# Reading a nanobody interface on a Runella DUF3850 protein

The target is a DUF3850 domain-containing protein from Runella, or possibly just one domain of it. Its site combines a helical face with neighboring strands and loops.

Target sequence: MTHILKTEPLYFWAIWNRNKLFEARKDDRNFQVGDTLHLVEYSSVLQSYSKFYITAEISFKLEGERFGIKKGFCILSLKNLQNHEHTEREVSAIPQNRGIETL

Starting nanobody: EVQLVESGGGLVQAGGSLRLSCAASGFTLSNSVTYWYRQAPGKEREWVAAITPGGSTNYADSVKGRFTISRDNSKNTVYLQMNSLKPEDTAVYYCNVHTLVGGGRLAAYWGQGTQVTVSS

Co-folded model of the target and the binder:
Amino acid sequence: MTHILKTEPLYFWAIWNRNKLFEARKDDRNFQVGDTLHLVEYSSVLQSYSKFYITAEISFKLEGERFGIKKGFCILSLKNLQNHEHTEREVSAIPQNRGIETL
Amino acid sequence: EVQLVESGGGLVQAGGSLRLSCAASGFTLSNSVTYWYRQAPGKEREWVAAITPGGSTNYADSVKGRFTISRDNSKNTVYLQMNSLKPEDTAVYYCNVHTLVGGGRLAAYWGQGTQVTVSS
């Protein structure tokens, strides 16, 4: 399964640099280990996309209600990260303005 | 008060160099992602370069090898060193910053722009 996720610039570039190898997300898509993530750079303040995205595989899922993580949220560990530029076609498949929150 | 001010633009001959500055007050660029964008007359705004809190940089293909983005944390300023300038580099250059402010809230700012004109 492939999930397209809006990622705020600060967190996006932290993943781009490999300083951040996880995502904290509301588990509203039933994320599973082995699924692919397309992390697209999106600023919610400016309501705009950039040309950048990252592909990754979920390697581990920590479900909420532990370690201060809210019920209904999860932490997803990432592996096989690849950085990409220019993916307008893939970005156009994202559902209209659902609002994805991240830590 | 938050401010983001570009400077260093001007008129230069093709093949010349300029250094643009983007100085911030009211927040810290070392904890921000800073971009340079440019917009030529009649064209859409175009991404040019980015620098991250960790100092990693990225460039548009059209400027790679000619432009260098950098940050001086002691002056809270990001620079764009532009070498081997071409007439097609003529544009208003903007810095754009994404950061966290008090309470962990997301914020983003644009500067007012600085004009770069490259004559042939």

All structures and binding outcomes here are computed estimates, and none has been measured. Numbering is sequential along each chain, without an antibody scheme. Substitutions are always in the nanobody, and each variant is compared with its parent, the best design so far.

## CDR1 and the target's helical face

Is the N31D/V33F variant a stronger binder than the parent, or a weaker one? Much weaker, by prediction, with no reliable pose. In the parent, N31 grazes target L10, while V33 rests on target L10 and W13. A phenylalanine may crowd that patch, but its effect cannot be separated from the new charge at 31.

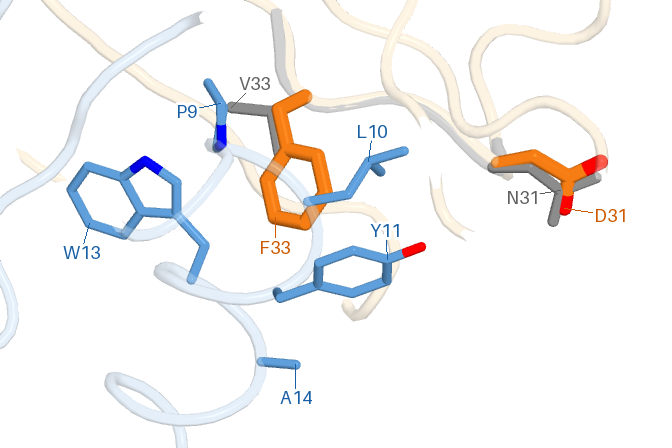
N31D/V33F overlaid on the parent's pose near target L10 and W13, with old side chains gray, new ones orange and target residues blue. Here and below, any dashes link polar atoms that lie close in one sampled model; the text goes by what most predictions agree on, which may be fewer bonds.

Is Y35F an upgrade? More of a sidegrade, with predicted binding about level. Y35 hydrogen-bonds to target W13 and E41. Without the hydroxyl, the nanobody adopts a different pose in which F35 meets target V45, perhaps offsetting the lost bonds. The parent stays.

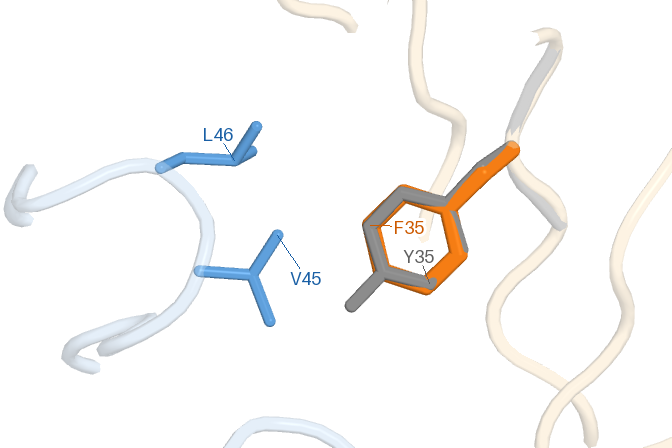
Y35F near target V45 and L46, with the parent overlaid on the new pose.

Does S32V make the nanobody stick better? No, predicted binding is far worse, and no pose is convincing. S32 only brushes target L10, so contacts explain little. A branched side chain may disturb the shape of CDR1.

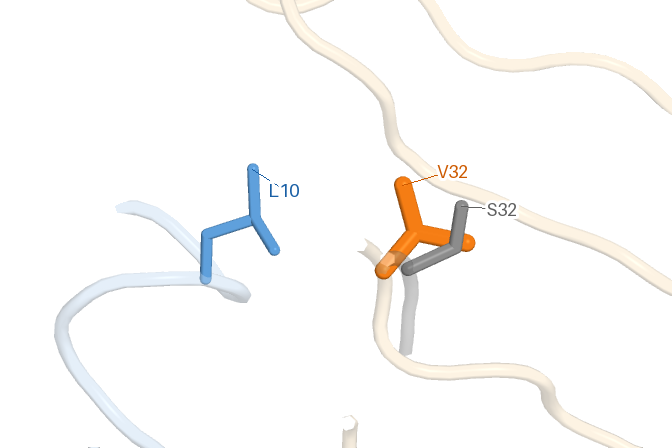
S32V overlaid on the parent's pose beside target L10.

Would S32E/T99G disrupt binding? Yes, it is predicted to weaken, and the pose becomes uncertain. Both original residues lie at the edge of target L10. Charge beside a leucine could be costly, as could a glycine that loosens CDR3, but neither is tested alone.

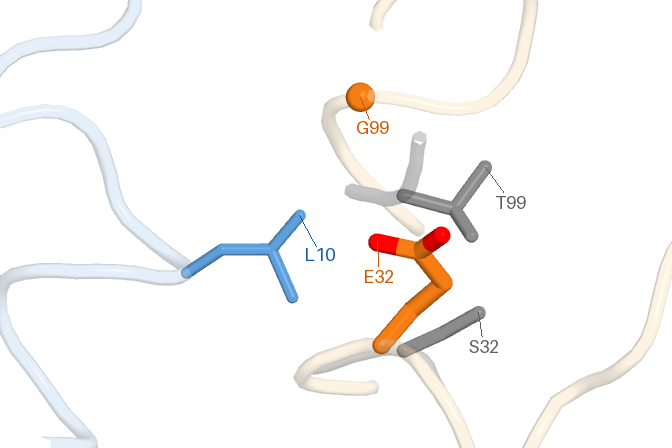
S32E/T99G overlaid on the parent's pose beside target L10.

Which better describes Y35R, stronger or weaker? Stronger, in the model. Arginine trades the tyrosine's hydrogen bonds for a salt bridge with target E41. The pose shifts, and nanobody H98 gains packing and a hydrogen bond with target S43. Pairing the acid with a positive charge plausibly drives the gain, and this variant becomes the parent.

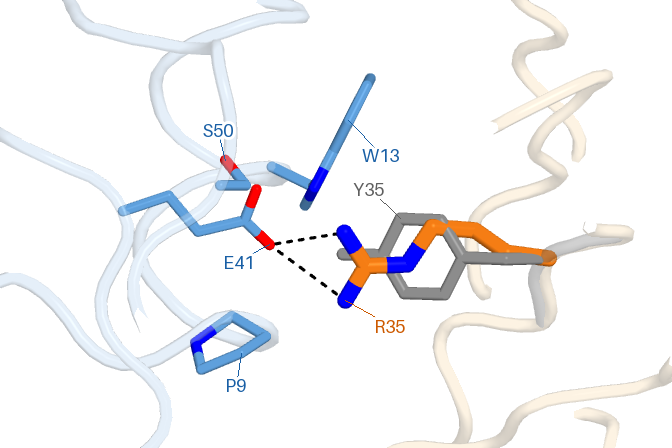
Y35R near target W13 and E41, with the parent overlaid on the new pose.

## CDR3 and the region around position 35

Is L106I/A108M an upgrade? No, a steep predicted downgrade, with no dependable pose. L106 lies against target E8, and A108 against target V45 and L46. Methionine may overfill the alanine's space, though the new branching at 106 could also matter.

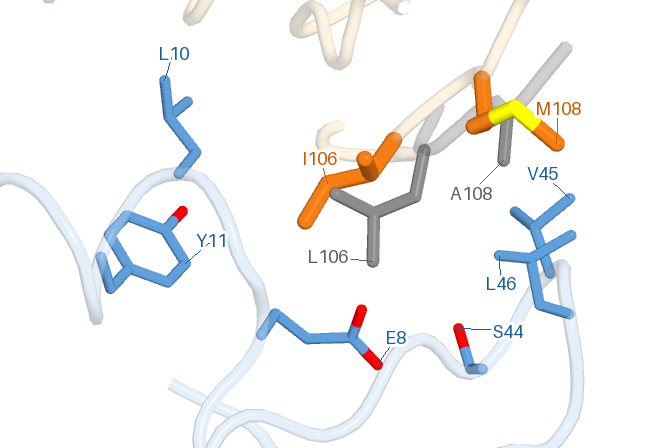
L106I/A108M near target E8, V45 and L46.

Does L100R help the nanobody hold on? No, computed binding falls sharply, and the nanobody finds no clear placement. L100 makes a hydrophobic contact with target L10. Arginine's charge, useful opposite an acid, probably suits this greasy neighbor poorly.

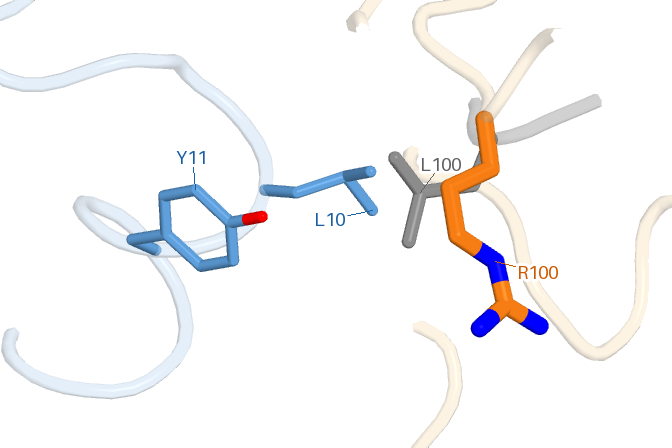
L100R overlaid on the parent's pose near target L10 and Y11.

Would R35Y/N58F disrupt binding? Yes, the prediction is weaker. Y35 hydrogen-bonds to target W13 and E41 again, replacing the salt bridge. F58 packs against target W13 and W16 but loses the asparagine's hydrogen bond to W16. As the pose shifts, H98 also loses its bond to target S43. Undoing Y35R could account for the decline, leaving the effect of N58F unclear.

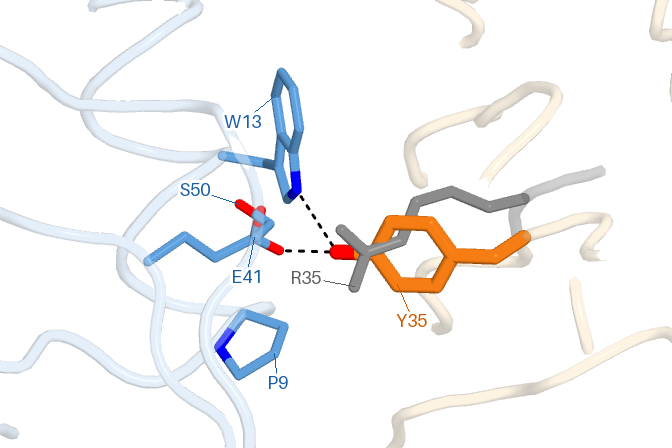
The R35Y substitution near target W13 and E41.

Is S32L/H98M stronger or weaker than the parent? Far weaker, as modelled, with the pose unresolved. H98 touches target P9 and hydrogen-bonds to target S43, a bond methionine is poorly equipped to replace. However, S32 is also enlarged beside target L10, so either substitution could be responsible.

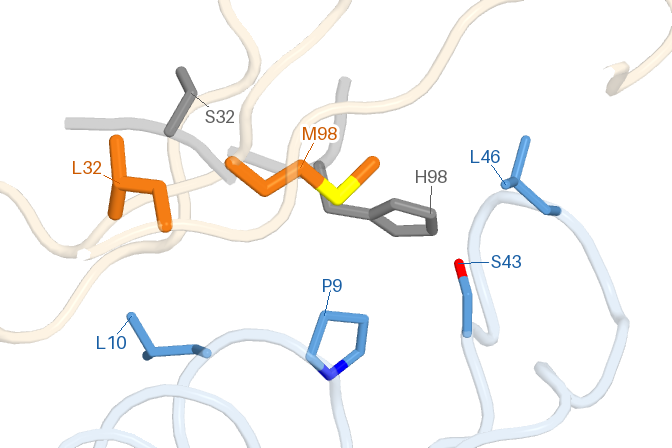
S32L/H98M near target P9, L10, S43 and L46.

Is A108I an upgrade? No, a large downgrade in predicted binding, without a credible pose. Target V45 and L46 are hydrophobic, but alanine already reaches them. As with the variant carrying methionine here, the likely lesson is that matching chemistry cannot make up for limited room.

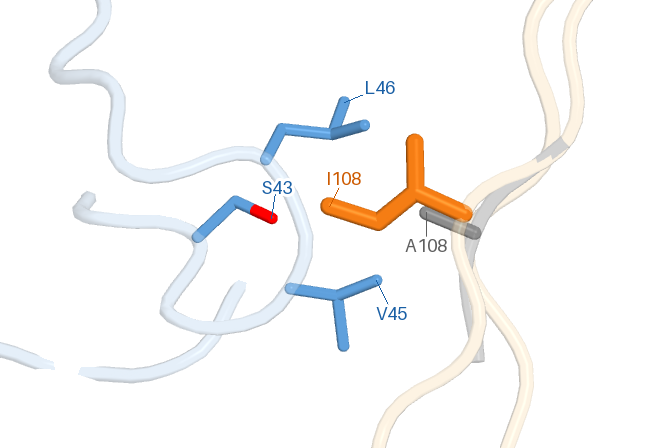
A108I overlaid on the parent's pose near target V45 and L46.

Does R35W make the nanobody stick better? No, it is expected to bind far worse, and no pose holds up. The salt bridge to target E41 is removed. Since uncharged tyrosine and phenylalanine both allow a pose, tryptophan's bulk is probably an additional problem.

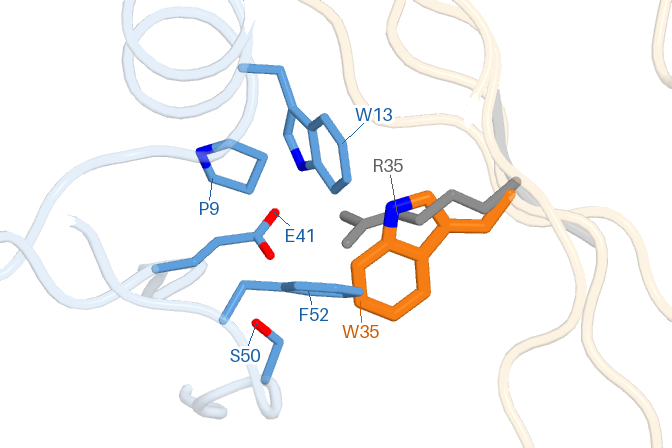
R35W overlaid on the parent's pose near target W13, E41 and F52.

## CDR2 and CDR3 along the helical face

Would S56Y disrupt binding? Yes, modelled binding drops. Serine and tyrosine both lie against target N17, so the ring finds no new partner, while the pose shifts. The contacts give no clear reason for the loss.

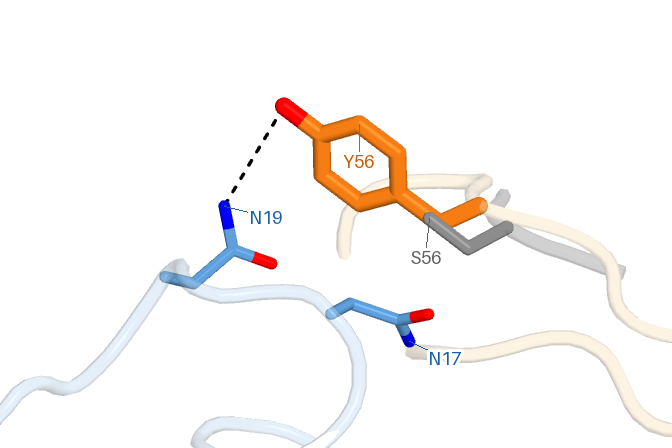
S56Y near target N17 and N19.

Which better describes G54A, stronger or weaker? Stronger, according to the prediction. Glycine has no consistent target contact, and alanine merely grazes target N19. Yet the pose shifts, bringing nanobody V33 against target P9 and nanobody P53 against target L10. The benefit may be indirect, through a less flexible CDR2. This variant is the new parent.

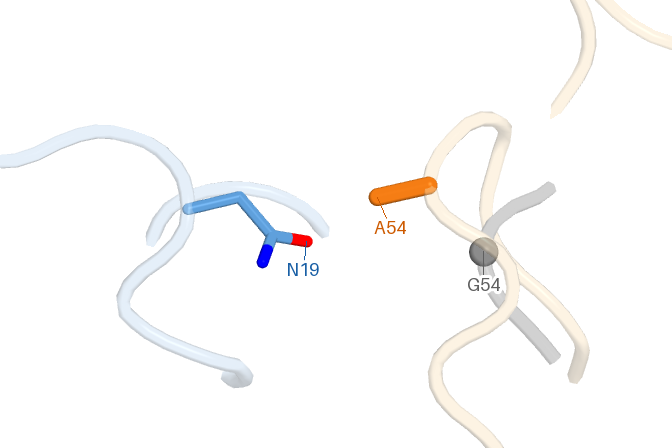
G54A beside target N19.

Is L106F an upgrade? No, a predicted downgrade. Phenylalanine keeps the leucine's contact with target E8 and adds target Y11, with a shift in pose. An aromatic neighbor looks attractive, so the contacts alone do not explain the result.

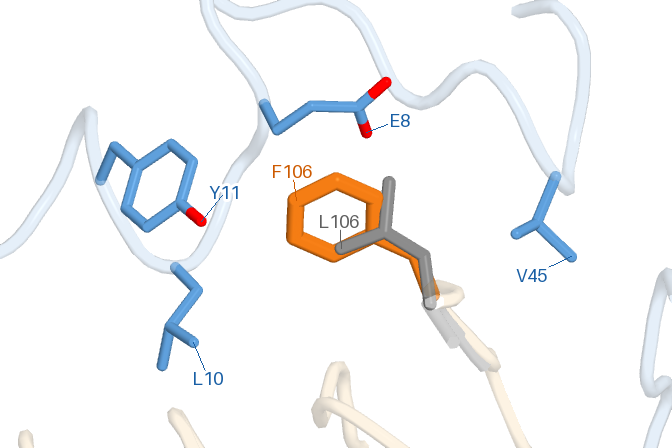
L106F near target E8 and Y11, with the parent overlaid on the new pose.

Does T99I improve the nanobody's grip? No, predicted binding is much worse, with no trustworthy pose. T99 hardly reaches target L10, so lost contact is an unlikely cause. Threonine may instead help CDR3 keep its shape.

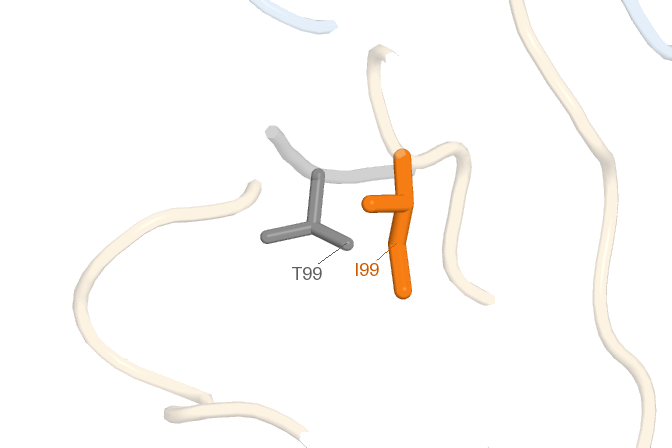
T99I overlaid on the parent's pose, with no target residue close enough to draw.

Would A50L/L106F disrupt binding? No, it enhances predicted binding, and both substitutions are kept. L50 extends the alanine's packing on target W13 to target F52, while F106 again reaches target E8 and Y11. In the shifted pose, nanobody T52 hydrogen-bonds to target N17 and W47 meets target K51, although R35 and W47 stop packing on target W13. Because L106F alone does worse on the same parent, the gain probably comes from A50L, independently or together with F106.

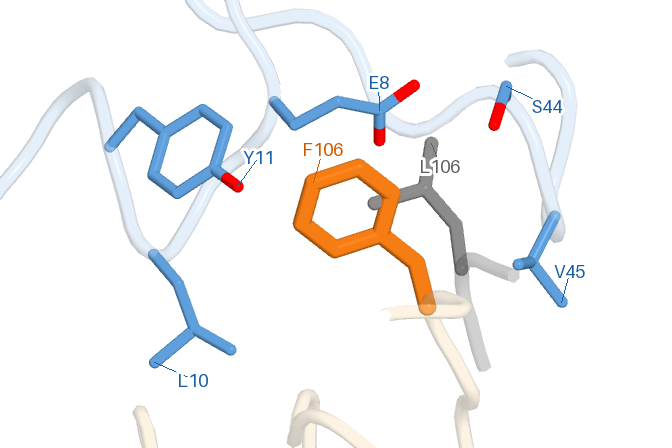
The L106F substitution near target E8 and Y11.

## The whole interface

The best design carries Y35R/A50L/G54A/L106F. It is predicted to bind far better than the starting nanobody, and its interface is modelled with confidence.

Final nanobody: EVQLVESGGGLVQAGGSLRLSCAASGFTLSNSVTRWYRQAPGKEREWVALITPAGSTNYADSVKGRFTISRDNSKNTVYLQMNSLKPEDTAVYYCNVHTLVGGGRFAAYWGQGTQVTVSS

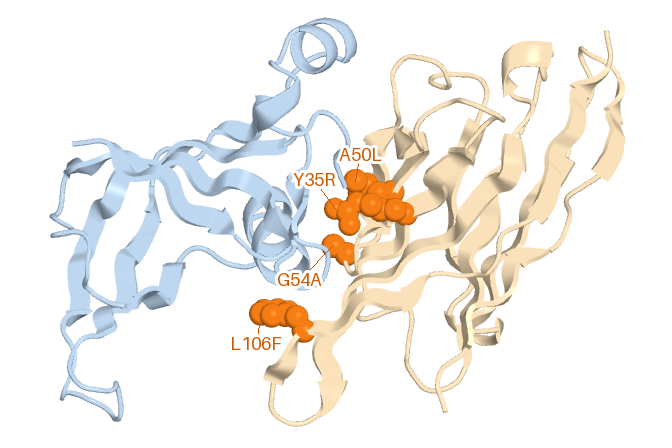
The final complex, with the target pale blue, the nanobody pale orange and side chains that differ from the start as orange spheres.

The predictions favor covering target L10, W13 and F52 with moderately sized hydrophobic side chains, here nanobody V33, L50 and L100, with framework W47 alongside. They also favor matched polar partners: arginine at 35 for target E41, and histidine at 98 for target S43. Small hydroxyl side chains at nanobody positions 52 and 56 hydrogen-bond to target N17. Alanine is preferred to glycine at 54 and suits position 108, against target V45 and L46. Phenylalanine at 106 does well only in the variant that also has L50.

The same predictions argue against extra bulk at nanobody positions 56 and 108, tryptophan at 35, and arginine at 100 opposite target L10. They also favor leaving nanobody S32 and T99 alone: both make little contact, yet every variant that changes either fares worse.